Interviewer: The target is carbonic anhydrase from the Parcubacteria group: MEKNNILLFNSLKEHYIADACIVWCFDDRFTELLNEFIKSRGYKNYDLVKVAGGAKSLASPENEAERLFLLKQIRTSINLHNAKKVILMCHEDCGAYGGKKAFSDDDNEQEKICVDLKEAEHILKNNLPKEVEVEIIFADFGGIISVG

The starting minibinder is: QTPEERVEELLVEALDNPPDSDRWIELLERAAELGVEDMYFYFAYRKGNETVQAALRRLAREHPAVAEGLKNV

The predicted pose of the binder on its target:
């Protein structure tokens, strides 16, 4: 029987070790930034968790089932693909936070979202194996800012 | 179903649909008896009222796995 191919592409069959588990917001305005970030870090293989709000659900989920889902994705990357690094991203003007207008100004927005990033980092560092490194980043429309 | 998955099933449902304190404590006791470490003991404490928090501190004295979950509260 003939196949009805939509796109021909040879994907590699080999299993891999994940250089990082990357938690990113699904906002497409930050998709090219993600690719530039991956390139700048030299990650050859990674596990990508691209969801609304990025790392938000680890710290301020709408419900605990949402937090558990994201935690399970991260644990799976560690256990199955041996990831030793987790990248947690949130960004400016994030709809999951109500967008920029939900905050008094840009500094307030960045501060409030970075409180969530630090809480998410705390949660992971106290509940993942000690050898797993956690990195938190805040993205704006000019690039990536270290959360300190 | 692993014991960790069972703890998470018990605690996440209760956190998302909070019962009264007596029932919450009952669920925490059932979860503690499974004897596994789980991060959801931490969240049960963080979101619990004083009565629930006191019960978790008691369970931590009786169950090392609960104590581990409460180490950073």
């Amino acid at each position: 029987m003939e196949k009805n191919n939509i796109l021909l592409f040879n994907s590699l069959k080999e299993h891999y070790i994940a250089d990082a588990c990357i938690v990113w917001c699904f906002d497409d305005r930050f998709t090219e930034l993600l690719n530039e970030f991956i390139k700048s870090r030299g990650y050859k293989n990674y596990d990508l968790v691209k969801v609304a709000g990025g790392a938000k659900s680890l710290a301020s989920p709408e419900n605990e089932a949402e937090r558990l889902f994201l935690l399970k994705q991260i644990r799976t990357s560690i256990n199955l693909h041996n990831a030793k690094k987790v990248i947690l991203m949130c960004h400016e003007d994030c709809g999951a936070y109500g967008g920029k207008k939900a905050f008094s100004d840009d500094d307030n927005e960045q501060e409030k979202i970075c409180v969530d990033l630090k809480e998410a980092e705390h949660i992971l560092k106290n509940n993942l194996p000690k050898e797993v490194e956690v990195e938190i980043i805040f993205a704006d429309f000019g690039g990536i800012i270290s959360v300190g | 179903q692993t014991p960790e998955e069972r703890v998470e099933e018990l605690l996440v449902e209760a956190l998302d649909n909070p019962p009264d304190s007596d029932r919450w404590i009952e669920l925490l006791e059932r979860a503690a008896e499974l004897g596994v470490e789980d991060m959801y003991f931490y969240f049960a404490y963080r979101k619990g009222n004083e009565t629930v928090q006191a019960a978790l501190r008691r369970l931590a004295r009786e169950h090392p796995a609960v104590a581990e979950g409460l180490k950073n509260v």

Designer: All structures and changes in binding here are computed predictions, unconfirmed by measurement.

Interviewer: The first variant is Lys71Arg/Val73Phe. What do those binder residues touch?

Designer: Lys71, in helix 5, grazes the target's Asn126, and Val73, in the terminal loop, has no stable partner. The variant is predicted to bind far worse. It cannot be placed reliably on the target, and such sparse original contacts don't explain why.

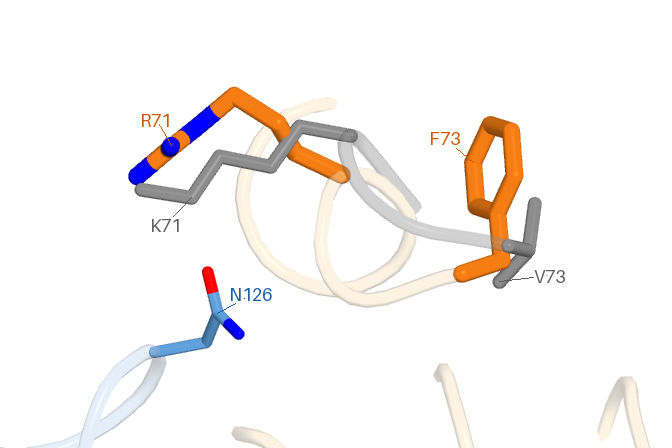
Lys71Arg/Val73Phe near the target's Asn126, with old side chains gray, new ones orange and target residues blue. In every panel, a dashed line is a polar contact in that particular model; a bond that most other predictions lack is treated as absent in the text.

Interviewer: What about Glu8Arg/Tyr42Met?

Designer: Glu8, in helix 1, lies against the target's Leu68 and forms a salt bridge with its Arg75. Tyr42, in helix 3, brushes the target's Glu119 and His122. The result is a large predicted loss, with no dependable binding position. Arginine facing Arg75 could turn attraction into repulsion, though the methionine may also contribute.

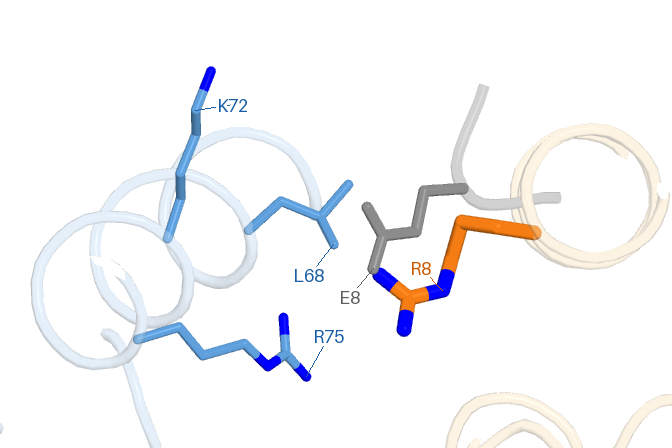
Glu8Arg with the target's Leu68, Lys72 and Arg75.

Interviewer: And Phe43Val/Asn72Tyr?

Designer: Phe43, in helix 3, rests against the target's Arg67 and Ile123, while the binder's loop residue Asn72 hydrogen-bonds to the target's Asn126. Predicted binding is much worse, and the arrangement is uncertain. Valine probably cannot cover what the ring covers, and tyrosine may be too long to keep the hydrogen bond.

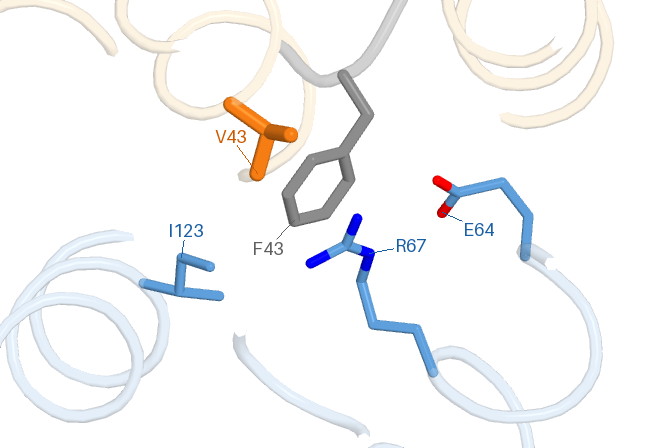
Phe43Val with the target's Glu64, Arg67 and Ile123.

Interviewer: How does Glu8Val/Asp16Ala fare?

Designer: Both sit in helix 1. Glu8 pairs with the target's Arg75, and Asp16 touches the target's Asn63 and hydrogen-bonds to the backbone of Glu64 and Ala65. A large loss is predicted, without a trustworthy complex. Neither new side chain can form hydrogen bonds, so two polar anchors may go at once.

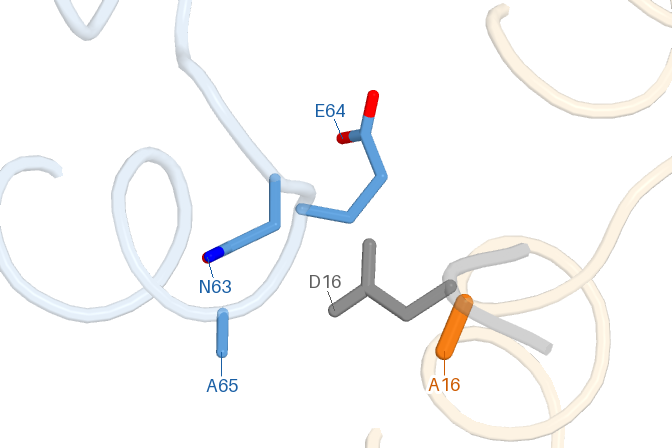
Asp16Ala overlaid on the lead's pose, with the target's Asn63, Glu64 and Ala65.

Interviewer: What happens with Asp16Val/Phe43Asn?

Designer: Asp16 holds that target backbone, and Phe43 covers the target's Arg67 and Ile123. This variant is also predicted to bind far worse and finds no convincing position. Each site plausibly gets unsuitable chemistry: a nonpolar group at the backbone, and a small polar one at a greasy patch.

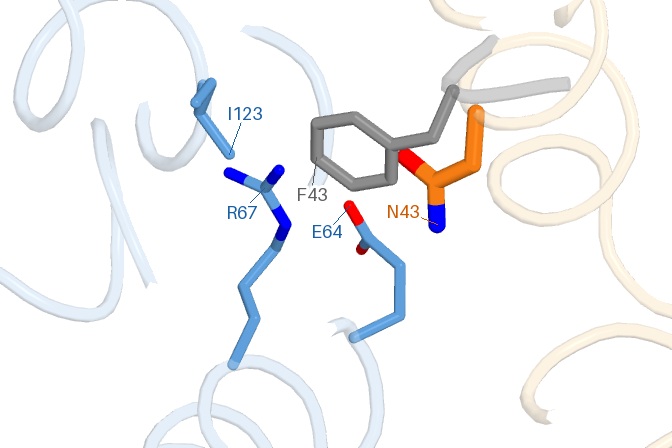
Phe43Asn overlaid on the lead's pose, with the target's Glu64, Arg67 and Ile123.

Interviewer: Next is Val12Arg/Tyr40Gly.

Designer: Val12, in helix 1, nestles against the target's Glu64, Ala65 and Leu68. Tyr40, in helix 3, contacts Glu64 and Leu68 too, with hydrogen bonds to both. The predicted loss is large, and the docking unresolved. Arginine may crowd a snug site, while glycine removes the ring and could loosen the helix.

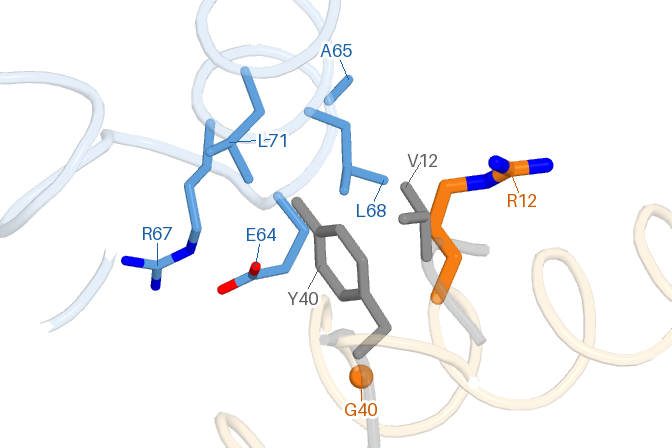
Val12Arg/Tyr40Gly with the target's Glu64, Ala65, Arg67, Leu68 and Leu71.

Interviewer: What about Pro3Ala/Glu4Arg?

Designer: These lie at the start of helix 1, where Pro3 has no lasting contact and Glu4 forms a salt bridge with the target's Arg75. The pair gives a large predicted gain and becomes the current lead.

Neither new residue steadily touches the target, but the binder shifts. Its Glu37 and Asp38 now pair with Arg75 in place of Glu4 and Glu8. Its Glu8 and Val12 leave the target's Leu68, and Asp16 sits near the like-charged Glu64. Reversing the charge at position 4 may favor this new seating, although alanine's part cannot be separated.

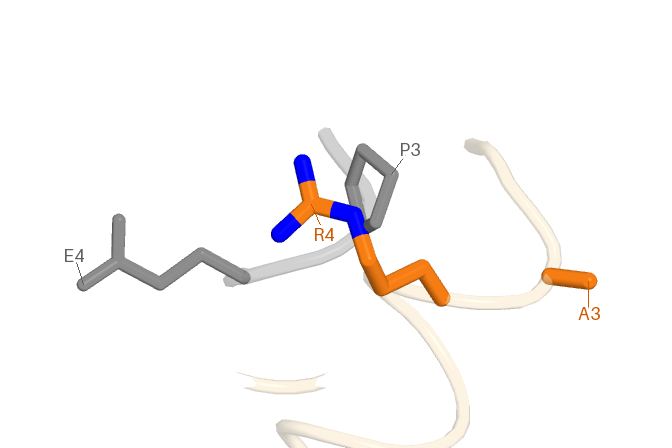
Pro3Ala/Glu4Arg with the earlier binder overlaid on the new pose, and no target residue near enough to draw.

Interviewer: On that lead, what does Tyr42Phe/Arg46His do?

Designer: Both are in helix 3. Tyr42 now leans on the target's Asn126 and Asn127, and Arg46 forms a salt bridge with its Glu119. Binding is predicted to be far worse, with no reliable placement. Histidine is shorter and mostly uncharged, so the bridge probably fails, and tyrosine's hydroxyl may be missed as well.

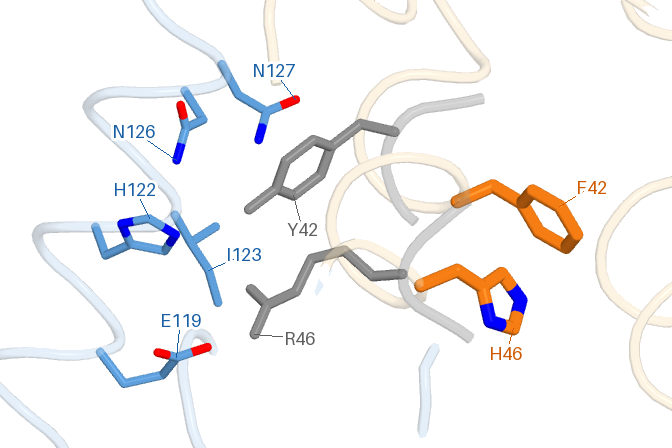
Tyr42Phe/Arg46His overlaid on the lead's pose, with the target's Glu119, His122, Ile123, Asn126 and Asn127.

Interviewer: And Asp16Lys/Asp38Glu?

Designer: Asp16 bonds to the backbone of the target's Glu64 despite their matching charges, and Asp38, in helix 3, pairs with the target's Arg75. The prediction is a large loss, with the binder's position unsettled. Lysine might attract Glu64, but it cannot accept a backbone hydrogen bond, which may matter more.

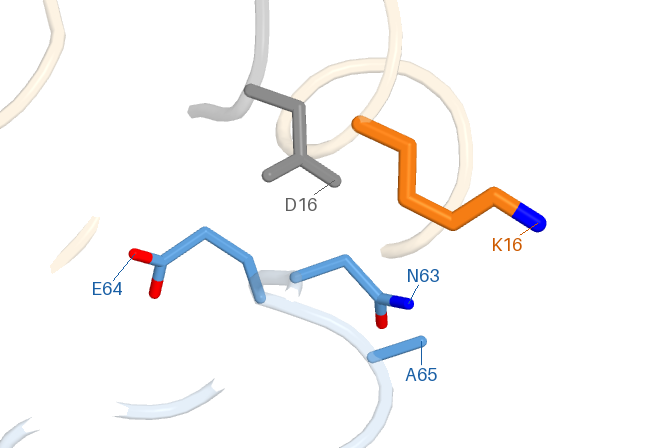
Asp16Lys with the target's Asn63, Glu64 and Ala65.

Interviewer: How about Asp38Glu/Tyr40Asn?

Designer: Asp38 makes the Arg75 bridge, while Tyr40 lies against the target's Leu68 and Lys72, hydrogen-bonding to the lysine. This one is predicted to bind much worse. Glu38 keeps the bridge, but Asn40 only skims Leu68, and the binder's Glu37 loses Arg75. Its Val12 and Asn72 gain contacts, apparently too little to offset the missing ring.

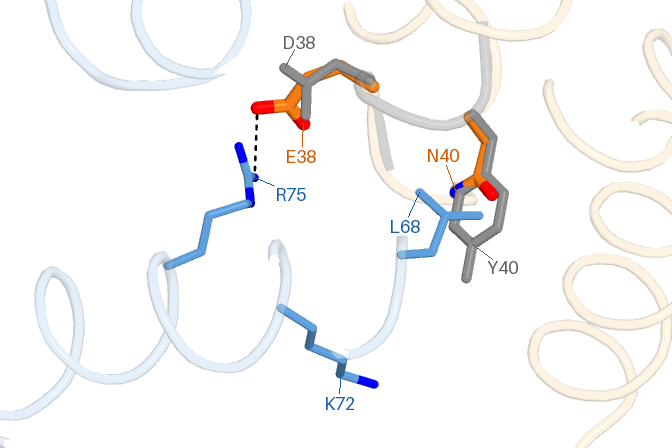
Asp38Glu/Tyr40Asn with the target's Leu68, Lys72 and Arg75.

Interviewer: What comes of Tyr42Thr/Arg46Tyr?

Designer: Tyr42 meets the target's Asn126 and Asn127, and Arg46 reaches its Glu119. A large predicted loss follows. Neither replacement holds a contact, and the binder moves, pulling Glu37 and Asp38 off the target's Arg75 and bringing its own Arg4 near that positive charge. The original pair probably helps keep helix 3 seated.

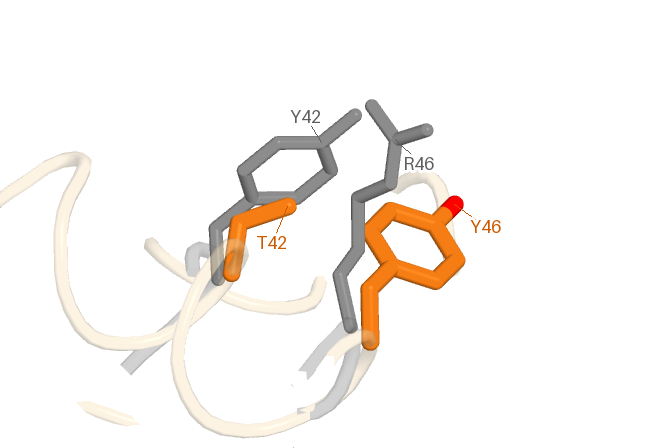
Tyr42Thr/Arg46Tyr with the earlier binder overlaid on the new pose, and no target residue near enough to draw.

Interviewer: What does Lys71Arg/Val73Phe do on the current lead?

Designer: Here neither Lys71 nor Val73 touches the target consistently. The variant is predicted to bind better and becomes the current lead.

Arg71 hydrogen-bonds to the backbone of the target's Asn126 and Leu128, while Phe73 finds no steady partner. The binder's Asn72 settles against Asn126, and its Arg46 against the target's Ile123, though near the like-charged Arg67. Arginine's branched tip suits bridging backbone carbonyls. Since the same pair gives a predicted loss on the starting design, the benefit probably depends on the shifted seating.

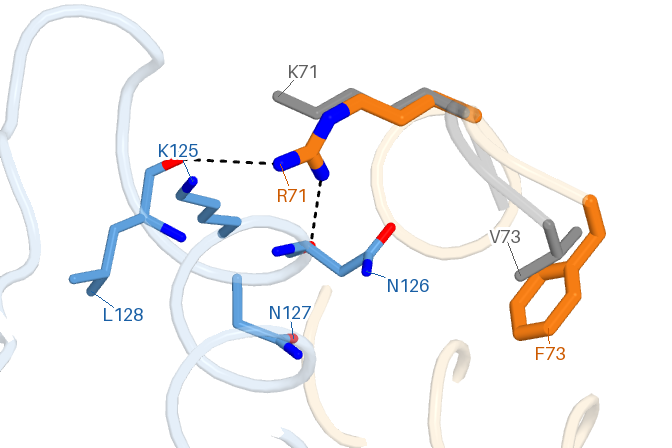
Lys71Arg/Val73Phe with the target's Lys125, Asn126, Asn127 and Leu128.

Interviewer: Next comes Asp16Tyr/Glu37Gln.

Designer: Asp16 still bonds to the target's Glu64 backbone, and Glu37, in the loop before helix 3, now only brushes the target's Arg75. Predicted binding is far worse, and no credible complex emerges. A bulky ring may not fit where the short aspartate does, though the charge removed at 37 could also count.

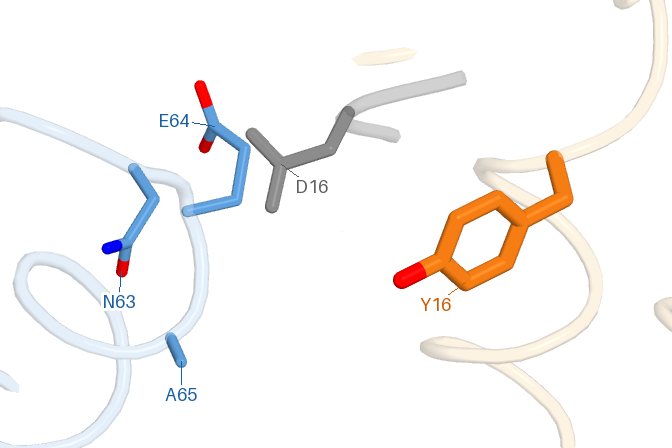
Asp16Tyr overlaid on the lead's pose, with the target's Asn63, Glu64 and Ala65.

Interviewer: And Asp38Tyr/Arg71Gln?

Designer: Asp38 pairs with the target's Arg75, and Arg71 grips the backbone of its Asn126 and Leu128. The outcome is a predicted loss. Tyr38 hydrogen-bonds to Arg75 and the target's Asn127 and Leu128 backbone, but Gln71 has no stable contact. The new bonds apparently don't repay the lost salt bridge and arginine grip.

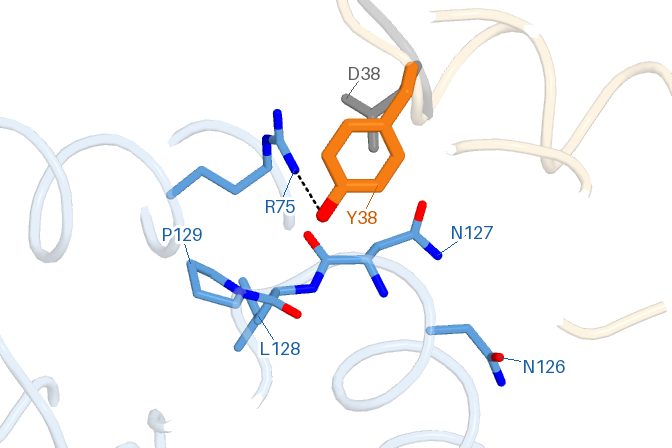
Asp38Tyr with the target's Arg75, Asn126, Asn127, Leu128 and Pro129.

Interviewer: What about Tyr42Gly/Asn72Thr?

Designer: Tyr42 rests on the target's Asn126 and Asn127, and the binder's Asn72 hydrogen-bonds to Asn126. The variant is predicted to bind far worse. Gly42 loses contact, Thr72 touches Asn126 without the bond, and the binder's Phe43 and Arg46 both leave the target's Ile123. That suggests these neighboring contacts support one another.

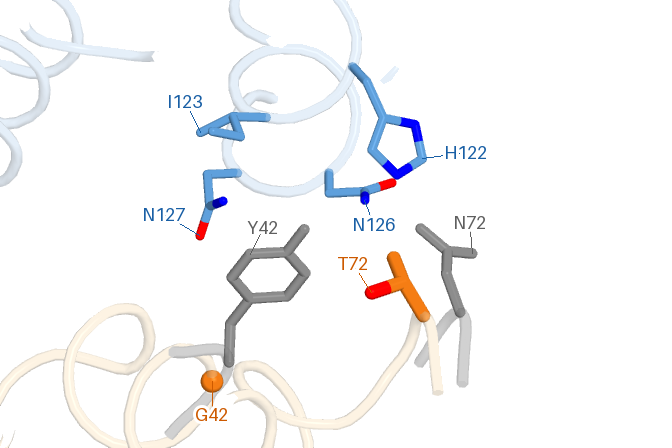
Tyr42Gly/Asn72Thr with the target's His122, Ile123, Asn126 and Asn127.

Interviewer: How does Leu15Ile/Tyr42Ser fare?

Designer: Leu15, in helix 1, lies against the target's Glu64, and Tyr42 against the same two asparagines. There is a large predicted loss. Ile15 keeps its contact, but Ser42 hardly reaches Asn127. The binder's Val12 leaves Glu64 and its Tyr40 leaves the target's Leu68, although Glu37 gains a bridge to the target's Lys72. Serine's hydroxyl seems a poor substitute for a whole tyrosine, but isoleucine may share the blame.

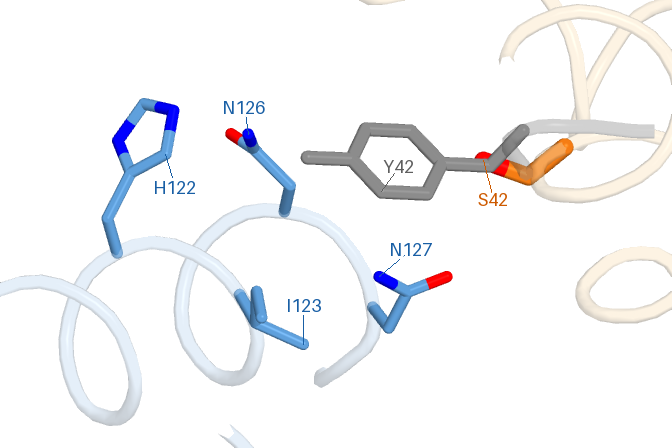
Tyr42Ser with the target's His122, Ile123, Asn126 and Asn127.

Interviewer: And Asp38Glu/Arg71Gln?

Designer: Again, Asp38 holds the target's Arg75, and Arg71 the backbone of Asn126 and Leu128. Binding is predicted to be worse. Glu38 preserves the salt bridge, while Gln71 loses both backbone bonds. Both glutamine variants lose that grip, which points to arginine's value, though neither changes position 71 alone.

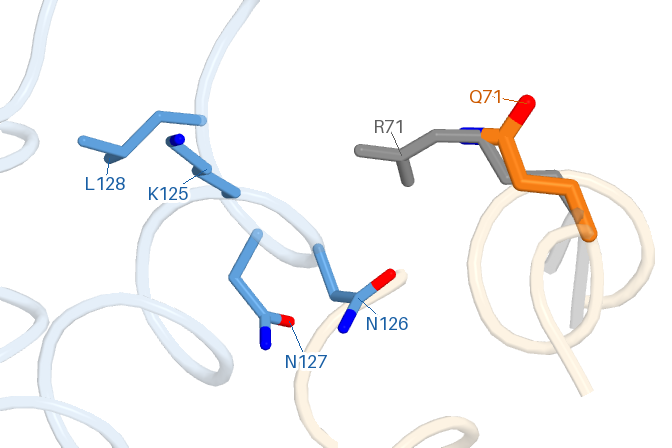
Arg71Gln with the target's Lys125, Asn126, Asn127 and Leu128.

Interviewer: What does Ile25Leu/Met39Ile do?

Designer: Ile25, in helix 2, has no regular target contact. Met39, in helix 3, lies against the target's Leu71, Lys72 and Arg75. Predicted binding is essentially unchanged, so the current lead stays. Leu25 remains uninvolved, Ile39 adds the target's Leu68 and Asn127, and the binder's Glu37 pairs with Lys72. Either nonpolar side chain seems to serve at 39, and extra contacts need not mean a gain.

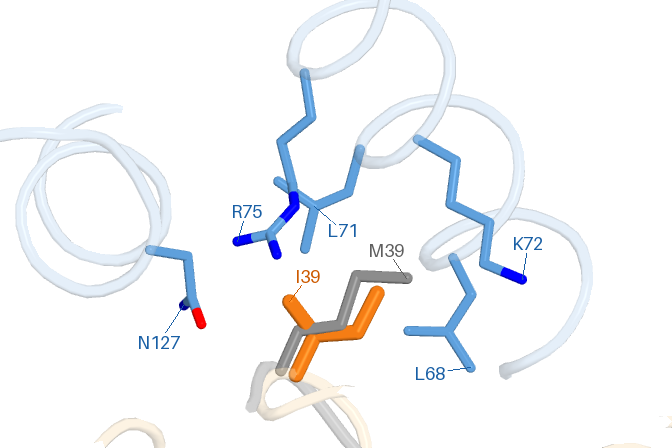
Met39Ile with the target's Leu68, Leu71, Lys72, Arg75 and Asn127.

Interviewer: Which design comes out best overall?

Designer: The one carrying Pro3Ala/Glu4Arg/Lys71Arg/Val73Phe, which is predicted to bind far better than the start, with a confidently modelled interface: QTARERVEELLVEALDNPPDSDRWIELLERAAELGVEDMYFYFAYRKGNETVQAALRRLAREHPAVAEGLRNF

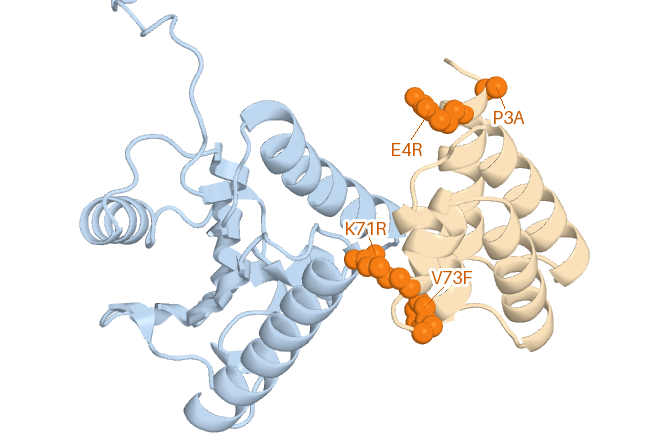
The final complex, with the target pale blue, the binder pale orange and side chains differing from the start as orange spheres.

Interviewer: What does this target want from a binder?

Designer: Replacements come in pairs, so individual roles are inferred. The predictions favor a nonpolar and aromatic face on helix 3: methionine or isoleucine at 39 against the target's Leu71, Tyr40 on Leu68, Tyr42 on Asn126 and Asn127, and Phe43 across Arg67, Leu68, Leu71 and Ile123. Charged residues flank that face, with an acid at 38 for the target's Arg75 and Arg46 for its Glu119.

On helix 1, they favor nonpolar Val12 and Leu15 beside the target's Glu64, and Asp16 as a short hydrogen-bond acceptor for its backbone. At the other end, the binder's Arg71 bonds to the target's Asn126 and Leu128 backbone, provided the binder sits in the shifted position that comes with Ala3 and Arg4. Its Asn72 adds a bond to Asn126.

They disfavor shrinking the aromatic residues, replacing Asp16, giving up Arg46 or Arg71, and placing a positive charge against the target's Arg75.